Q: The target is a DUF2188 domain-containing protein from Vibrio: MWFVLNKELHMARNRYWVVWTNAIEQWQVKKTGNETALKNFNVKADAIDYGVDIAKRNIPSQLTIKKKDGQIEDERTYGNDPYPPKG
The starting design is a 67-residue minibinder: QFALPDYEGATTREIKAELRYLLPINQRIPGDLTDQPTSPRDRMLRAINRHIAALARILDERRRRAA

In silico complex, binder last:
Amino acid sequence: MWFVLNKELHMARNRYWVVWTNAIEQWQVKKTGNETALKNFNVKADAIDYGVDIAKRNIPSQLTIKKKDGQIEDERTYGNDPYPPKG
Amino acid sequence: QFALPDYEGATTREIKAELRYLLPINQRIPGDLTDQPTSPRDRMLRAINRHIAALARILDERRRRAA
């Protein structure tokens, strides 16, 4: 499928991330597909609050929160799963 | 191409100073960003994010070379 048609017809879940960046020592809230972070925070809790807020405003969505070492700490899904495994 | 300074010529100290200036501004700008900016505030936030990303990329590259 063409990129434009894929984008317009794609009902993919919006994917948000809370990640630590060693380079600037900040917690970033990112969206998959964006070339830059949405916001930077010095406090993890503030980044999570922002990530939860924007994910809830843009359902269907998922928020993945990572530890500073890059391991996944938590994954939160907002809105109905469009493809449930067994219904 | 757009308005981004050539940060490659700046020292690491100067880059960190620019980040200390930009990051508090970025944090204070409220924004429920979408794929399309619709306000002067959203456009300013996006512009600031491009500057921060460029500075972060350079710092990340310098850290990897020093490791």
């Amino acid at each position: 499928m063409w990129f434009v048609l894929n984008k317009e017809l794609h009902m993919a879940r919006n994917r948000y991330w809370v990640v630590w960046t060693n380079a600037i020592e900040q917690w970033q809230v990112k969206k998959t597909g964006n070339e830059t972070a949405l916001k930077n925070f010095n406090v993890k809790a503030d980044a999570i609050d922002y990530g939860v807020d924007i994910a809830k405003r843009n359902i269907p969505s998922q928020l993945t929160i990572k530890k500073k070492d890059g391991q996944i700490e938590d994954e939160r899904t907002y809105g109905n799963d469009p493809y449930p495994p067994k219904g | 191409q757009f308005a981004l300074p050539d940060y490659e010529g700046a020292t690491t100290r100067e880059i960190k100073a620019e980040l200390r200036y930009l990051l508090p501004i970025n944090q204070r700008i409220p924004g429920d960003l979408t794929d399309q900016p619709t306000s002067p505030r959203d456009r300013m936030l996006r512009a600031i994010n491009r500057h921060i990303a460029a500075l972060a990329r350079i710092l990340d590259e310098r850290r990897r070379r020093a490791a």
Where is the site?

A: On the target, it spans strand residues N14, Q26, Q28 and L38 to F41, helix residues Y50, D53, I54 and R57, and loop residues A23, I24, E35 to A37, N42 and N58. All structures and binding effects here are computed predictions, not measurements.

Q: What's the verdict on binder substitutions R41D and L45Q?

A: Neutral: predicted binding is about the same, so the starting design stays. It has no reliable placement on the target for comparison. In the variant's second helix, D41 makes no lasting contact and Q45 only grazes target L38 and K39.

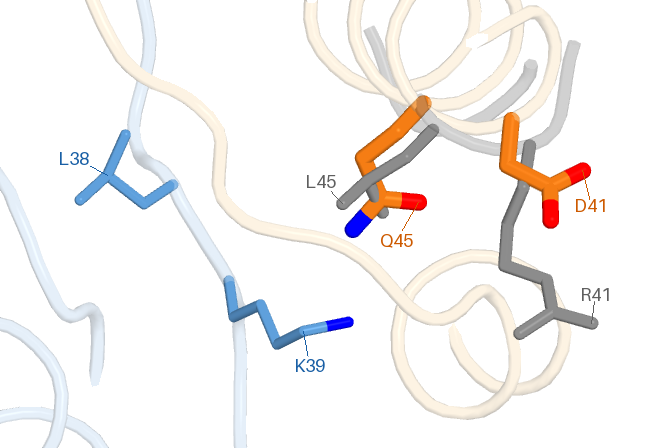
L45Q and R41D near target L38 and K39, with old side chains gray, new ones orange and target residues blue. Dashes in these pictures mark polar contacts in a single prediction; only those that persist from model to model count as bonds in the text.

Q: What's the binding outcome of L23I, P24D, Q27N and I29T?

A: A predicted reduction. These alter the first helix and the following loop, but neither version docks convincingly, so contacts cannot explain the loss.

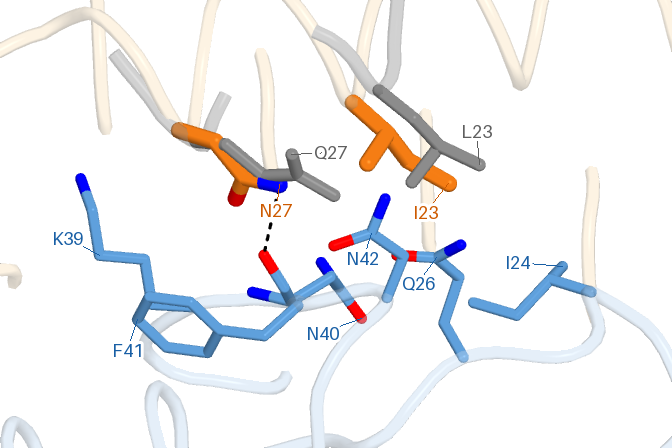
Q27N and L23I with target I24, Q26 and N40.

Q: Is binding diminished in the P30E, L33W, D35Q and R63W variant?

A: Yes, it is predicted to weaken. With three loop substitutions and one in the second helix, the binder still finds no definite position, and the cause is unclear.

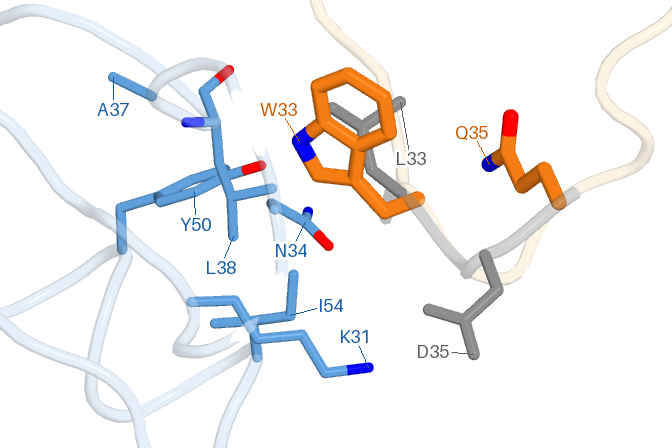
L33W and D35Q with target K31, Y50 and I54.

Q: Is the binder improved by Q27H, D32T, L33G and A53D?

A: It appears so, with a large predicted gain that makes this the best design so far. A defined interface emerges. H27 in the first helix hydrogen-bonds to target Q26, while D53 in the second bonds to target Q28 and the A37 backbone and rests against T36. The binder's loop residues T32 and G33 only skim the target. The new polar contacts plausibly anchor both helices, though no substitution is tested alone.

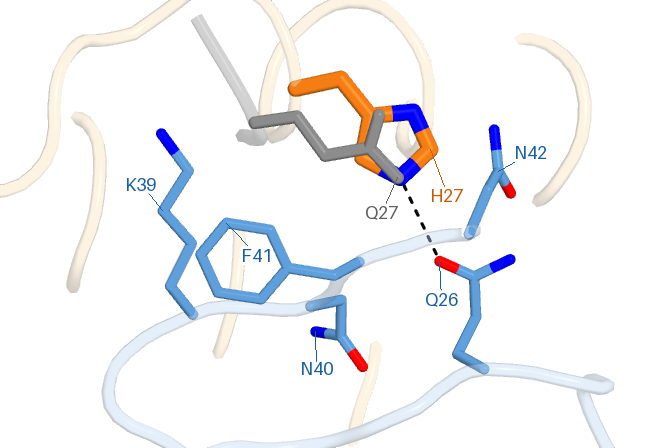
Q27H with target Q26, K39 and N40.

Q: Building on that, what's the likely effect of H27N, I29T, G33Q and L45N?

A: Likely a large loss in binding. The placement becomes uncertain, where previously H27 bonded to target Q26, and both the I29 backbone and the L45 side chain met target K39.

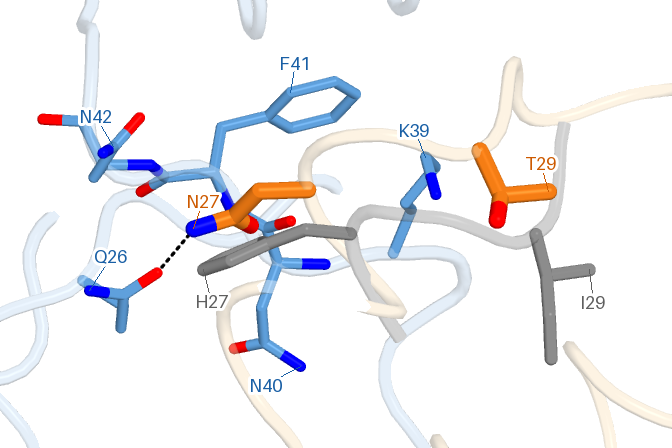
H27N and I29T with target Q26 and K39.

Q: Would swapping the best design so far for the R50H and A56Q variant improve our hit?

A: No, it is a major predicted setback. R50 lay against target T36 and A56 against target I24, and the variant has no dependable fit. Glutamine may be too large and polar for alanine's spot, but either substitution could be responsible.

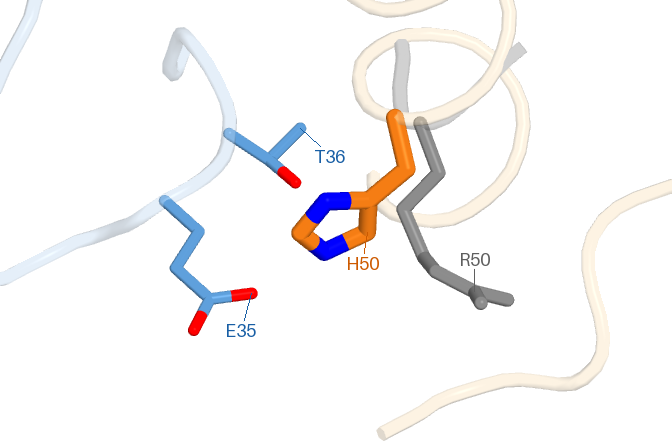
R50H, overlaid on the earlier design's pose, with target E35 and T36.

Q: What's the verdict on H27L, T34W, N49I and R50T?

A: Unfavourable, with much weaker predicted binding and no clear docking. Leucine and isoleucine cannot supply the side-chain hydrogen bonds that H27 made to target Q26, or N49 to target N40 and the L38 backbone, which may explain the loss.

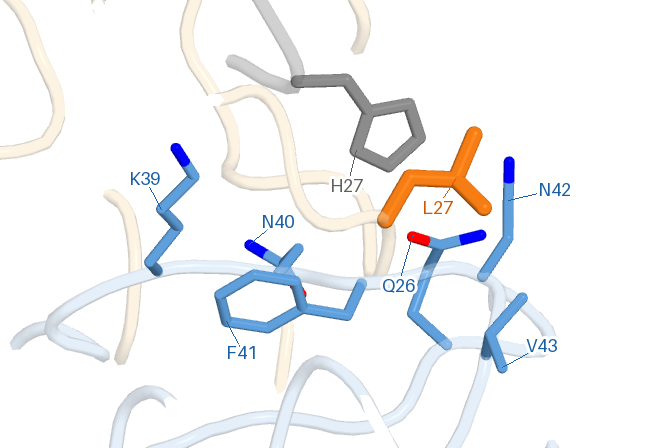
H27L, overlaid on the earlier design's pose, with target Q26 and N40.

Q: What's the binding outcome of N26I, G33S, R50K and A56E?

A: A steep predicted reduction, leaving the complex unresolved. Binder N26 had bonded to the backbone of target N40, which an isoleucine side chain cannot do. A56E would also put a charge beside the nonpolar target I24. Both could contribute.

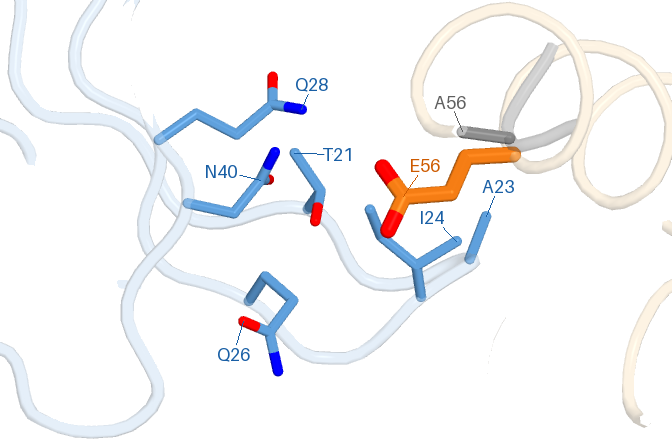
A56E, overlaid on the earlier design's pose, with target A23 and I24.

Q: Is binding diminished in the I29Q, G33E, R46N and D53N variant?

A: Yes, greatly, in the prediction. E33 gains a salt bridge to target R57, a hydrogen bond to N58 and packing against I54, and Q29 keeps the backbone bond to target K39. However, N53 loses aspartate's bonds to target Q28 and A37, and binder D35 loses its salt bridge to target K31. The losses seem to outweigh these and other new contacts.

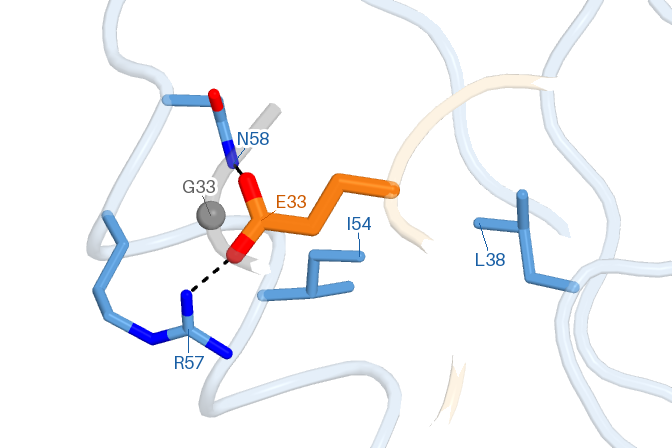
G33E, with the old binder overlaid on the new pose, near target I54, R57 and N58.

Q: Is the binder improved by D35Q and D53E?

A: It appears not; predicted binding worsens sharply and the docking becomes doubtful. D35Q removes the charge that paired with target K31. D53E keeps its charge but adds a carbon, perhaps overshooting target Q28 and A37. This round cannot separate the two.

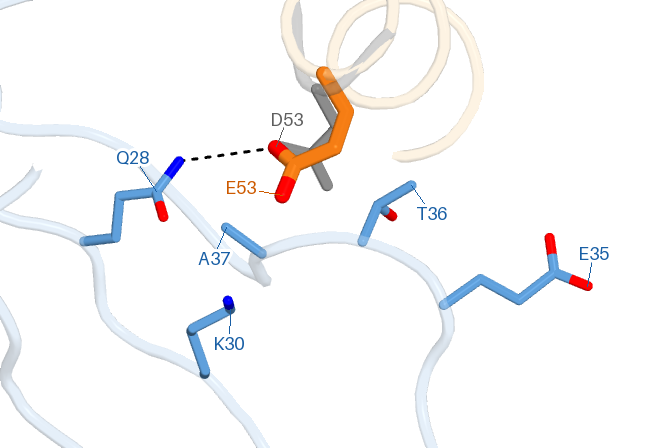
D53E with target Q28, T36 and A37.

Q: What's the likely effect of H27T, N49S, D53Y and R57Y?

A: Likely a severe loss in binding, with no settled placement. All four original residues made hydrogen bonds, including binder R57 to the target E35 backbone. Threonine and serine may fall short of their partners, while the tyrosines may crowd the interface.

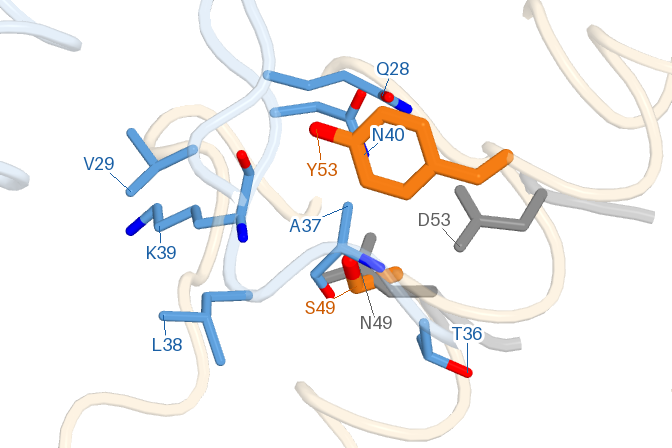
D53Y and N49S, overlaid on the earlier design's pose, with target Q28, A37, L38 and N40.

Q: Would switching to the G33L and R63K variant improve our hit?

A: Yes, it is a predicted improvement, and both are carried forward. Where glycine hardly reached, the restored L33 packs against target D53 and R57, and its backbone bonds to target N58. Binder H27 and T32 add backbone bonds to target K39 and Y50, respectively. Position 63 stays marginal, so leucine covering the target helix is the likelier, though unproven, cause.

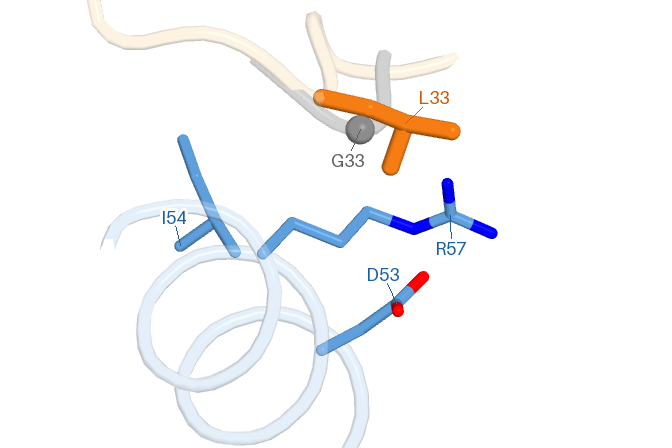
G33L with target D53, I54 and R57.

Q: What's the verdict on H27I, I29A, R50P and D60E?

A: Unfavourable: modelled binding is far weaker, with no trustworthy arrangement. Isoleucine cannot keep H27's bond to target Q26, and proline may distort the second helix where R50 met target T36.

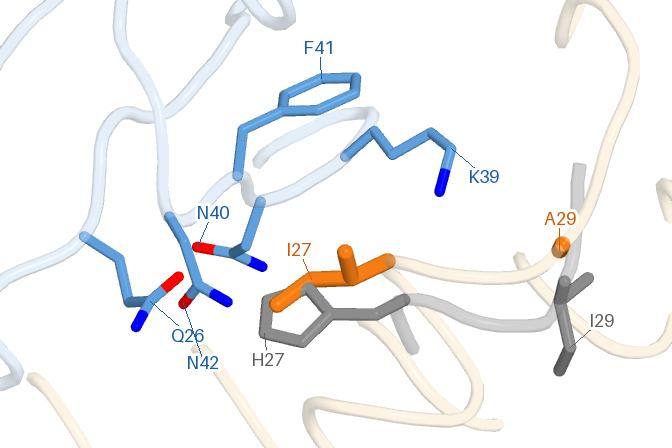
H27I and I29A with target Q26 and K39.

Q: What's the binding outcome of L45Y and R46H?

A: A large predicted reduction. Y45 packs against target L38 and bonds to its backbone, where leucine only brushed it, while H46 loses a faint contact with target T36. Elsewhere, binder N26 stops packing against target N40, and L33 loses its bond to target N58. Accommodating the ring may shift the binder.

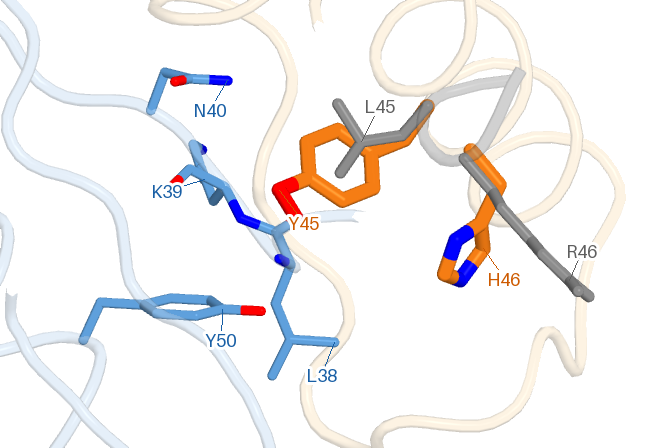
L45Y and R46H with target L38, K39 and Y50.

Q: Is binding diminished in the F2L, E18H, D35Q and S39T variant?

A: No; predicted binding is enhanced, and this becomes the best design so far. Q35 gives up the salt bridge to target K31 but stays against N58, and binder L45 now packs against target K39. The other three positions make no steady contact, so the gain has no clear structural explanation. Tolerance of D35Q here does suggest that D53E drove the earlier paired loss.

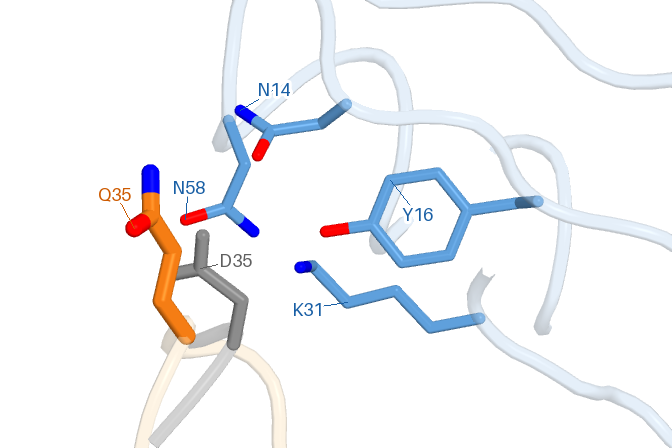
D35Q with target Y16, K31 and N58.

Q: Is this binder improved by H27N, T39S, D53A and R65A?

A: It appears not; computed binding falls steeply. N27 loses histidine's bonds to target Q26 and K39. A53 still touches target T36 but cannot bond to Q28 or A37. Binder positions 39 and 65 have no stable contacts, which points toward the lost hydrogen bonds.

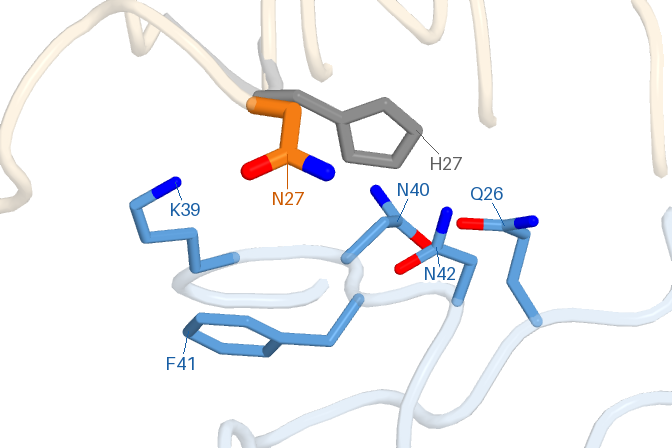
H27N with target Q26, K39 and N42.

Q: What's the likely effect of H27N, T32D, Q35D and D53A?

A: Likely a heavy loss in binding, and the binder's position becomes indeterminate. The side chains that bonded to target Q26 and Q28 are again missing. Adding negative charges where T32 met target Y50 and Q35 met target N58 may compound that.

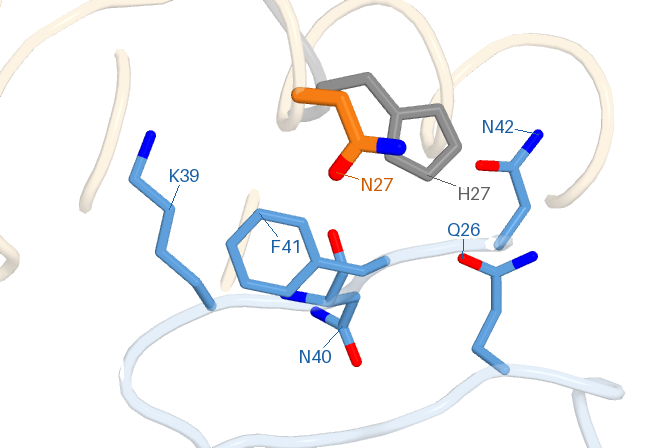
H27N with target Q26, K39 and N40.

Q: Would adopting L23N, G31E, I52L and D53V improve our hit?

A: No, it is a large predicted setback, without a credible docking. L23 had packed against target Q26 and N40, while G31 and I52 made only glancing contact. Asparagine may pack less well than leucine, and valine cannot replace binder D53's hydrogen bonds.

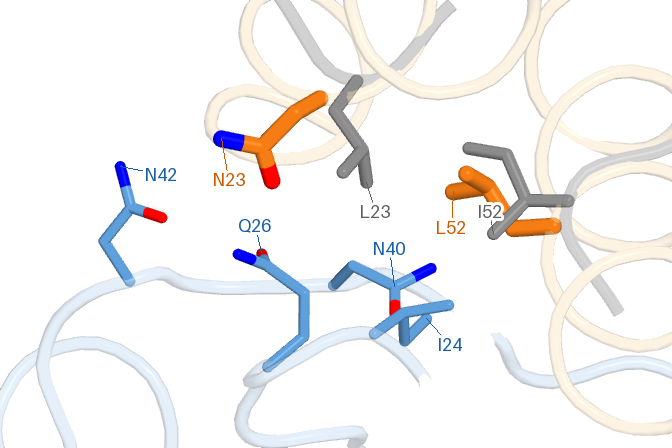
L23N and I52L, overlaid on the earlier design's pose, with target I24, Q26 and N40.

Q: Which design is best overall?

A: The one carrying F2L, E18H, Q27H, D32T, D35Q, S39T, A53D and R63K. It has a confidently modelled interface and far better predicted binding than the start: QLALPDYEGATTREIKAHLRYLLPINHRIPGTLTQQPTTPRDRMLRAINRHIDALARILDERKRRAA

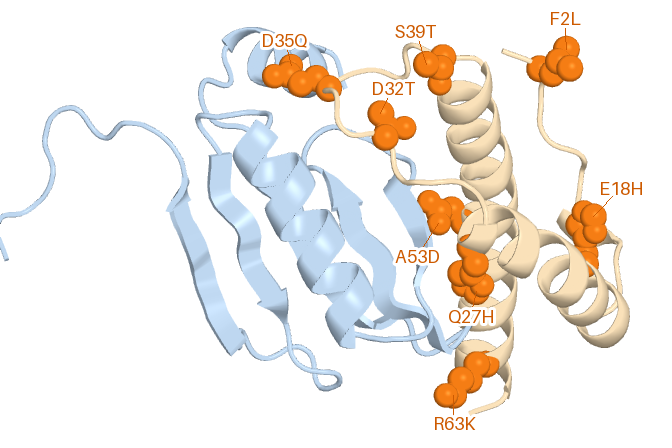
The final complex, with the target pale blue, the binder pale orange and side chains that differ from the start as orange spheres.

Q: What does this target want from a binder?

A: The predictions favour closely fitted hydrogen bonds along the target's strands and neighbouring loop. That means histidine at binder position 27 for target Q26, aspartate at 53 for target Q28 and A37, and asparagines at 26 and 49 for the target's L38 to N40 stretch. The backbones of binder I29 and T32 add bonds to target K39 and Y50.

Around these, they favour mostly nonpolar packing: binder L19 and a small A56 against target I24, L23 against target Q26 and N40, L45 against target K39, and L33 on the target helix. Binder R50 and Q35 cover target T36 and N58.

They disfavour replacing binder H27, R50 or D53, even with similar residues, although those substitutions always came with others. They also disfavour gaining a salt bridge or an aromatic contact at the expense of the existing network.